Side-chain replacements in a nanobody against a YdeI/OmpD-associated protein

An acidic residue stood out at the modelled site: a loop glutamate of the target, approached by both CDR1 and CDR3 of the starting nanobody. The target was a Bacteroidota protein annotated as bacteriocin-protection, YdeI or OmpD-associated, possibly a single domain of it. All structures and effects came from computational prediction, and none was confirmed by experiment.

Target sequence: MDYIVKNEKLVIQHIPGNGAWTYQLIIPNTKDIKGKWGELKVSGTIDDYEIKHKNLGPMKNSDKKMALNSDIRKSINKSGGDVVSVTLFLEKQNKINDTDEILECFRDAEVLEIFDKIDKSEQKLILMNIKKVATEDQKTEKILKAIVKLEKLKT

Starting nanobody: QVQLVESGGGLVQAGGSLRLSCAVSGRTSDILSTGWFRQAPGKEREFVATILWIDDRALYADSVKGRFTISRDTAKNMVFLQMNSLKIEDTALYYCAVREFGSGGRLSDPSLYNYWGQGTQVTVSS

This is the structural model for those sequences.
Amino acid sequence: MDYIVKNEKLVIQHIPGNGAWTYQLIIPNTKDIKGKWGELKVSGTIDDYEIKHKNLGPMKNSDKKMALNSDIRKSINKSGGDVVSVTLFLEKQNKINDTDEILECFRDAEVLEIFDKIDKSEQKLILMNIKKVATEDQKTEKILKAIVKLEKLKT
Amino acid sequence: QVQLVESGGGLVQAGGSLRLSCAVSGRTSDILSTGWFRQAPGKEREFVATILWIDDRALYADSVKGRFTISRDTAKNMVFLQMNSLKIEDTALYYCAVREFGSGGRLSDPSLYNYWGQGTQVTVSS
Repeated sequence: MDYIVKNEKLVIQHIPGNGAWTYQLIIPNTKDIKGKWGELKVSGTIDDYEIKHKNLGPMKNSDKKMALNSDIRKSINKSGGDVVSVTLFLEKQNKINDTDEILECFRDAEVLEIFDKIDKSEQKLILMNIKKVATEDQKTEKILKAIVKLEKLKT
Repeated sequence: QVQLVESGGGLVQAGGSLRLSCAVSGRTSDILSTGWFRQAPGKEREFVATILWIDDRALYADSVKGRFTISRDTAKNMVFLQMNSLKIEDTALYYCAVREFGSGGRLSDPSLYNYWGQGTQVTVSS
């Protein structure tokens, strides 16, 4: 197994209003790991919870990050500012397309249902705007903005 | 593909100690954790402790913290449960269980454990 971190103490970061990335971990020593969106999948444990097949978000010139969804946070009874013990390894890659990865982000942010209900032309425009950018940092920013827009439609 | 053999159960007075052993054999390459669960008559099977094979980190149920210690001999693929300060309510059939990678979810969830031993009886008397 290609361990990234092993029993590492990390602090849950809390970034209000950041959709699926409102709670995240910054994974040390990952700056130089290469991969596009959807290519960096990790499995392992966070405290007493097994994680499987989670994305490392690509970051230019910085350590990668991993979103902590509500199921994980509820199961370990921890939130922003709390310390967790983390063990992660890289999975062997099964390629998934950018559309499937974007939809997984929407599902994790609990906006996939509203995304499915808006006009098909608007769905395509949202996906196209995310896919057309040149860098992974720009893609991440566009995904987060799309999540905020979709969250507003739920009201 | 994984075989489990428990040993070390028996009768002990309250306040005493007992050490359970679990020999793990067969295909061990996919093991995430090896743990102990227990079942008293008329009760559901409950989590006691588990040890992760990746990093030897141990997790305990609240009812046994400070009294029980789980450990592993990696050379022999043996997992041990040292039970100290035993109470009458610790009386149960104790199972060793193995969990493989791939389920996701809580490490204390018995439904996510793939292989189970036959159990060893622990009886604590007053």

Residues were numbered sequentially along each chain, without an antibody numbering scheme. Every replacement was made in the binder, on the best design so far.

Step 1. I54→E altered a CDR2 residue that lay against target Y3 and T87 and hydrogen-bonded to K6 through backbone. S103→T altered a CDR3 residue that grazed the target's glutamate, E50. With both applied, predicted binding was greatly reduced, and they were dropped. No reliable complex emerged. A charge may have suited the partly aromatic patch poorly, although the two effects were not separated.

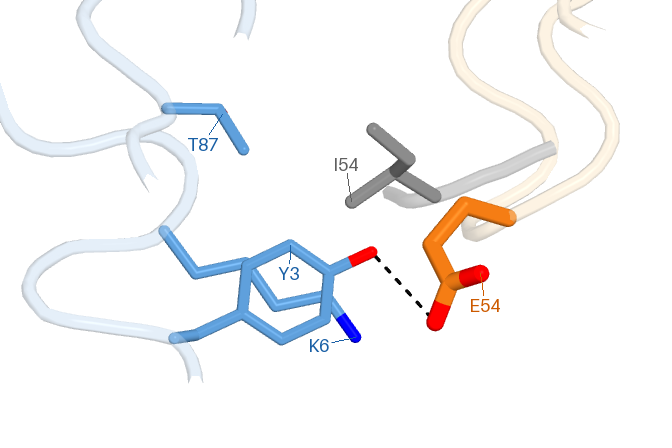
I54→E beside target Y3, K6 and T87, with the old side chain gray, the new one orange and target residues blue. Here and below, any dashes link polar atoms that lie close in one sampled model; some don't hold up in repeat predictions, and the text doesn't count them.

Step 2. R106→M replaced a CDR3 arginine that rested on S75 in a target helix. Provided methionine was present, the binder's hold was expected to tighten, and this became the best design so far. M106 kept the S75 contact and also reached target D48 and Y49. The arginine had formed no salt bridge, and a flexible, uncharged chain probably fitted better beside the tyrosine ring.

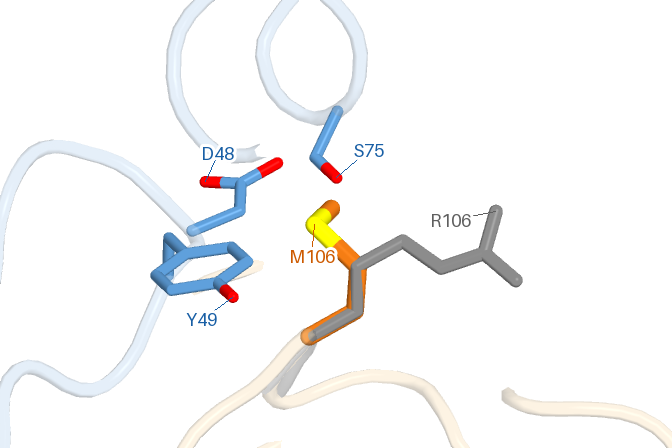
R106→M with target D48, Y49 and S75.

Step 3. G104→L and G105→K added side chains to adjacent CDR3 glycines whose backbones hydrogen-bonded to target E50. Carrying both, the binder was severely impaired in modelled binding, and the glycines were retained. The variant could not be placed with confidence. Glycine permits close approach and unusual backbone angles, and either side chain might have taken these away.

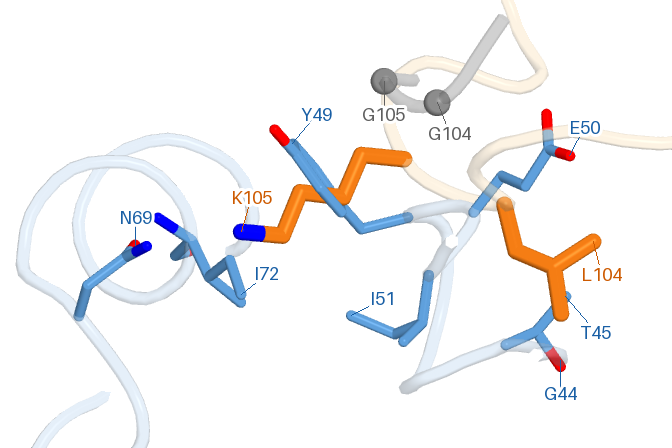
G104→L and G105→K laid onto the earlier pose, near target Y49, E50 and I51.

Step 4. G102→V and L107→T affected two more CDR3 positions. G102 made a backbone hydrogen bond to target E50, while L107 lay against target D48 and paired with its backbone. The replacements appeared to impair predicted binding sharply and were discarded. The binding mode became uncertain. Both new residues branch close to the main chain, which may have distorted the loop.

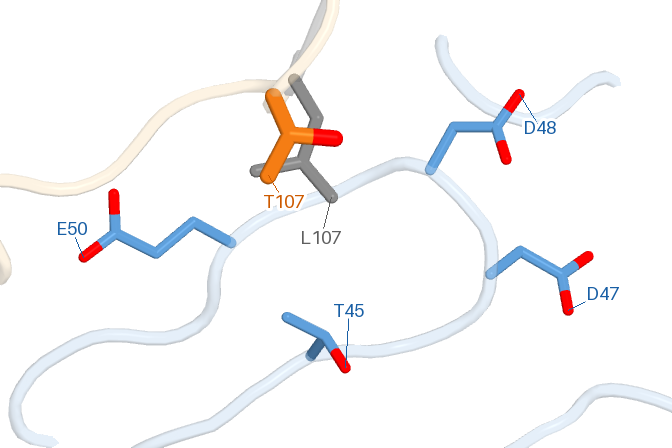
L107→T laid onto the earlier pose, near target D47, D48 and E50.

Step 5. L59→I changed a CDR2 residue resting on target D48, and E100→W changed a CDR3 residue at the fringe of target E50. Once they were introduced, the computed interaction persisted essentially unaltered, and neither was adopted. I59 still met D48, and W100 remained marginal. The leucine isomer apparently served equally well, while the large ring found little to contact.

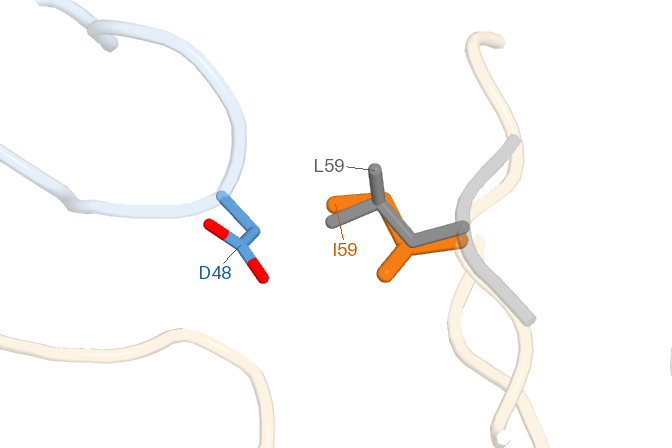
L59→I beside target D48.

Step 6. D55→N removed the charge from a CDR2 residue that touched target K6 and hydrogen-bonded to T87. S103→D added a charge at the edge of target E50. When both were introduced into the best design so far, predicted binding declined steeply, and they were rejected. No dependable pose was found. Lost attraction to K6 and new repulsion from E50 were both plausible causes.

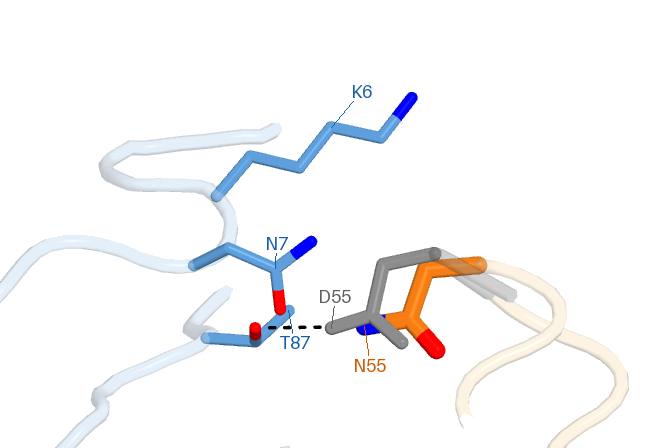
D55→N with target K6, N7 and T87.

Step 7. L52→N in CDR2 and S103→P in CDR3 replaced residues that only brushed target T45 and E50, respectively. With these applied, modelled binding was enhanced, and both were carried forward. The new residues remained peripheral. Binder R57, however, traded hydrogen bonds to target T45 and the D47 backbone for a D47 salt bridge and contact with D48, while nearing the like-charged K9. Binder D55 left target K6. Proline may have stiffened CDR3, or asparagine may have let CDR2 resettle, but neither was tested alone.

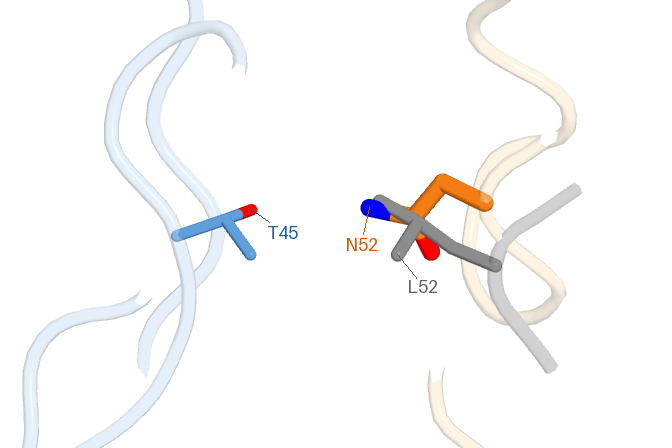
L52→N beside target T45.

Step 8. R99→W removed a CDR3 salt bridge to target E50, and P103→H replaced the proline skirting the same glutamate. With both present, the binder's hold was predicted to stay about the same, so the previous design was kept. W99 lay against E50 and hydrogen-bonded to it, while H103 stayed marginal. Binder R57 lost its target D47 salt bridge and shifted toward N7 and S85. The indole's packing and hydrogen bond may have compensated for the missing charge.

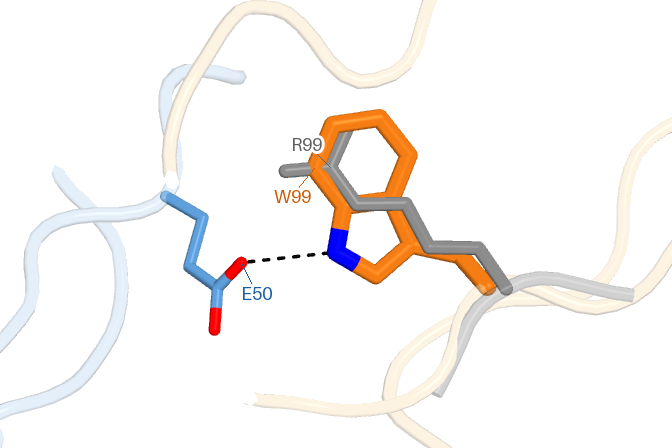
R99→W beside target E50.

Step 9. N52→R and P103→T replaced the residues in slight contact with target T45 and E50. Carrying this pair, the binder was greatly impaired in computed binding, and it was set aside. New hydrogen bonds did form, from R52 to target N7 and T45, from T103 to E50 and from binder D55 to N7. However, binder R57 lost both its packing and its salt bridge with target D47. The added arginine may have displaced it, so that extra hydrogen bonds came with a poorer overall fit.

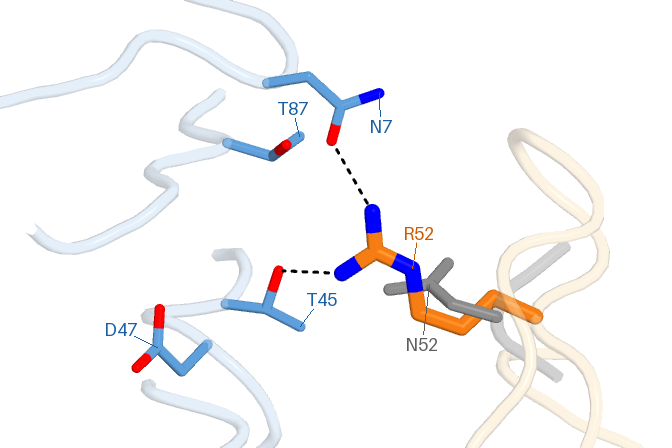
N52→R with target N7, T45, D47 and T87.

Step 10. L59→F enlarged the CDR2 residue on target D48, and G105→L replaced the glycine paired with the backbone of target E50. Together they appeared to impair predicted binding heavily and were not kept. The model gave no trustworthy arrangement. As in step 3, a side chain at 105 may have obstructed backbone pairing, though the aromatic ring at 59 could also have contributed.

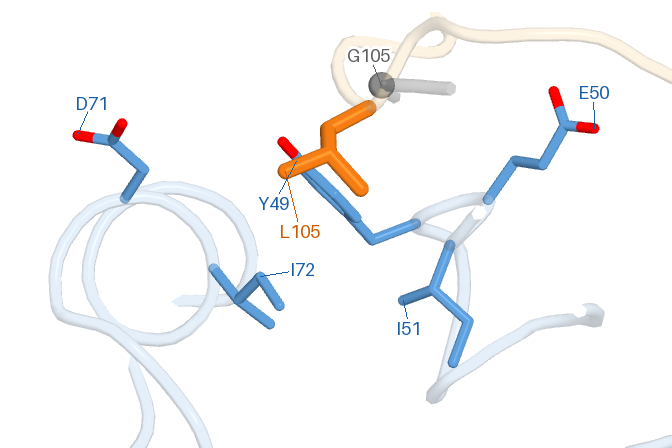
G105→L laid onto the earlier pose, near target Y49, E50 and I51.

Step 11. R99→N shortened the salt-bridge partner of target E50, and L107→V shortened the residue lying along target D48. Once they were introduced, the modelled interaction weakened drastically, and both were abandoned. No confident placement remained. Step 8 suggested that the charge at 99 was dispensable, but asparagine may have lacked reach. Valine also repeated the branching of the threonine tried at 107.

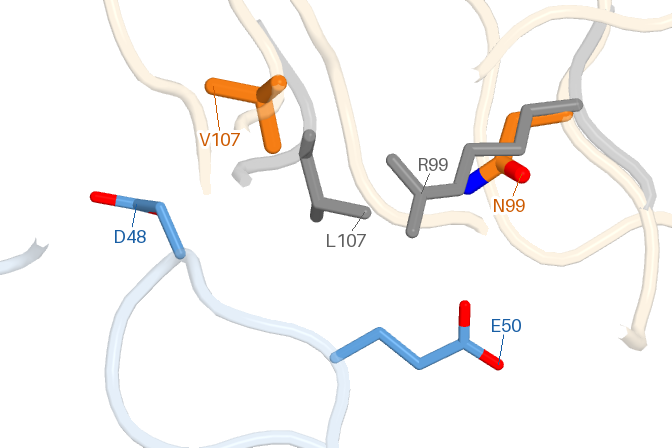
L107→V and R99→N laid onto the earlier pose, near target D48 and E50.

Step 12. R57→K exchanged the CDR2 arginine that formed salt bridges with target D47 and D48, and G104→H replaced a glycine hydrogen-bonded to target E50. When these entered the best design so far, predicted binding fell markedly, and neither was retained. The complex was not reliably modelled. Lysine kept the charge but lacked arginine's broad hydrogen-bonding group, and histidine may have crowded the CDR3 turn.

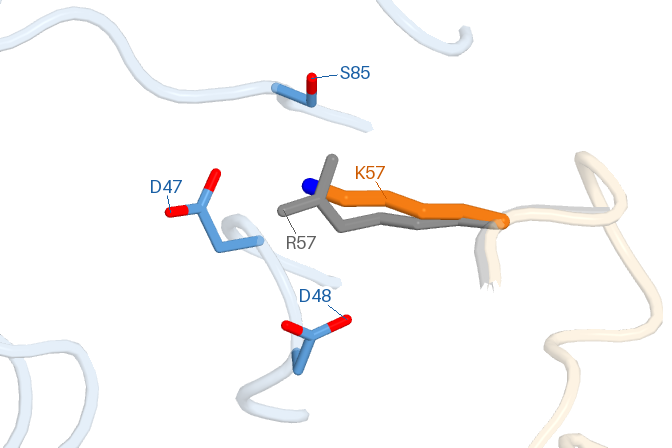
R57→K laid onto the earlier pose, near target D47, D48 and S85.

Step 13. M106→K restored a positive charge where methionine touched target D48, Y49 and S75. With lysine applied, computed binding was reduced, and methionine stayed. K106 touched only Y49, and binder R57 lost its salt bridge to target D47. Together with step 2, this single replacement suggested that the spot preferred nonpolar packing to a cation, despite the nearby aspartate.

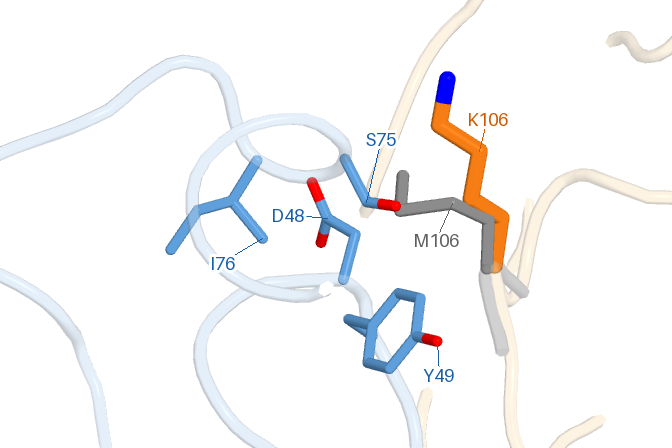
M106→K with target D48, Y49, S75 and I76.

Step 14. I54→M changed the CDR2 residue then resting on target Y3 and K6, and P110→E changed a CDR3 residue without steady target contact. Provided both were present, the binder's hold was expected to tighten, and they were carried forward. M54 spread over target Y3, G44, T45, T87 and F89, with a backbone hydrogen bond to K6. Binder N52 gained a hydrogen bond to target T45, and binder R57 exchanged its D47 salt bridge for a bond to that residue's backbone. Methionine's longer reach was a likely explanation, although E110, still without steady contact, could have acted indirectly.

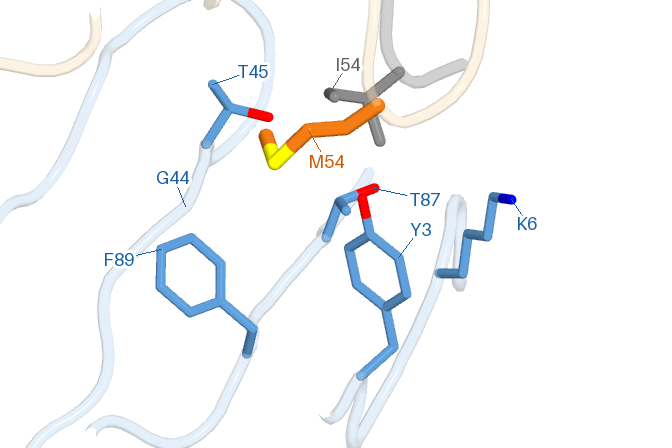
I54→M with target Y3, K6, G44, T45, T87 and F89.

Step 15. N52→Y replaced the asparagine now hydrogen-bonded to target T45, and M106→A truncated the side chain on target D48, Y49 and S75. Carrying both, the binder was strongly impaired in predicted binding, and they were rejected. Its position on the target became uncertain. Alanine presumably gave up methionine's packing, while tyrosine, like arginine earlier, may have been too large at 52.

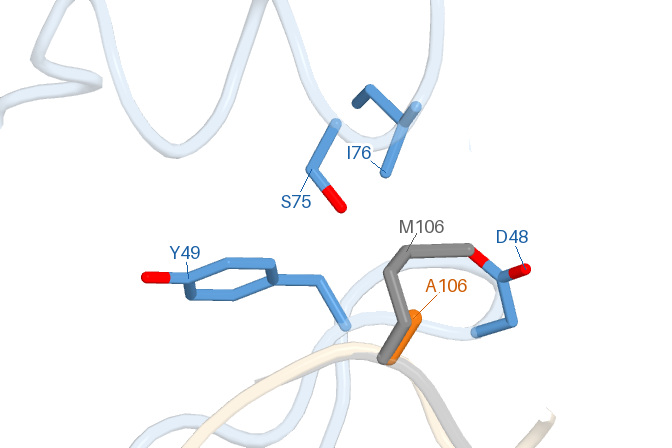
M106→A with target D48, Y49, S75 and I76.

Step 16. L32→P altered the CDR1 residue lying against target E50, and G105→S added a small side chain to the glycine paired with that residue's backbone. The pair appeared to impair modelled binding severely and was discarded. No credible pose resulted. Proline may have bent CDR1, or even serine may have been too much at 105.

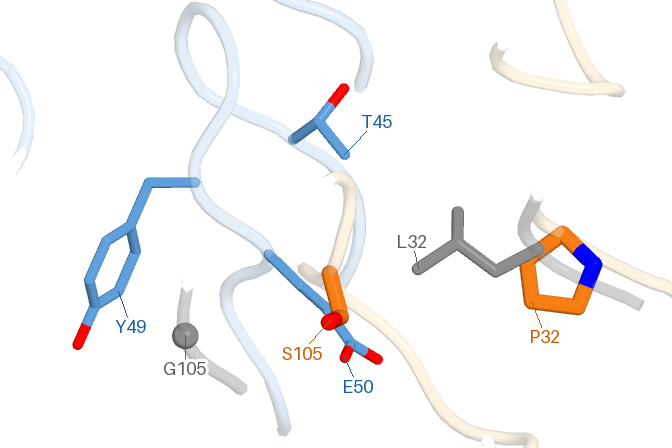
G105→S and L32→P laid onto the earlier pose, near target T45, Y49 and E50.

The best design overall came from step 14 and carried L52→N, I54→M, S103→P, R106→M and P110→E. Its predicted binding was far better than that of the starting nanobody, and its interface was modelled with confidence.

Final nanobody: QVQLVESGGGLVQAGGSLRLSCAVSGRTSDILSTGWFRQAPGKEREFVATINWMDDRALYADSVKGRFTISRDTAKNMVFLQMNSLKIEDTALYYCAVREFGPGGMLSDESLYNYWGQGTQVTVSS

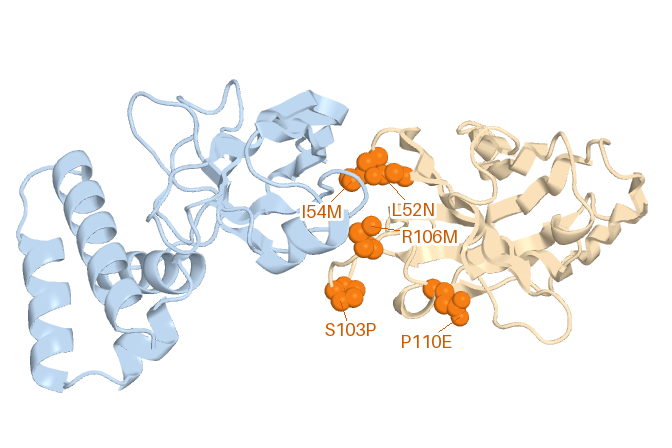
The whole final complex, with the target pale blue, the binder pale orange and side chains that differ from the start as orange spheres.

The predictions favored a binder whose CDR3 backbone followed the target's acidic loop, with G102, G104 and G105 bonded to target E50 and L107 paired with target D48. Binder L32 and R99 flanked E50, and tryptophan was tolerated at 99 in the pair tested. Flexible nonpolar side chains were favored on either side: methionine at 106 against target Y49 and S75, and methionine at 54 against target Y3 and F89, near the patch covered by the untested binder F101. In CDR2, the preferred design had a compact polar residue at 52 for target T45, aspartate at 55 for T87, arginine at 57 for D47 and D48, and an aliphatic residue at 59.

The clearest thing to avoid was positive charge at binder position 106. The predictions also disfavored variants with side chains on the CDR3 glycines, threonine or valine at 107, bulk at 52, or acid at 54 or 103, although each of these was tested only alongside another replacement.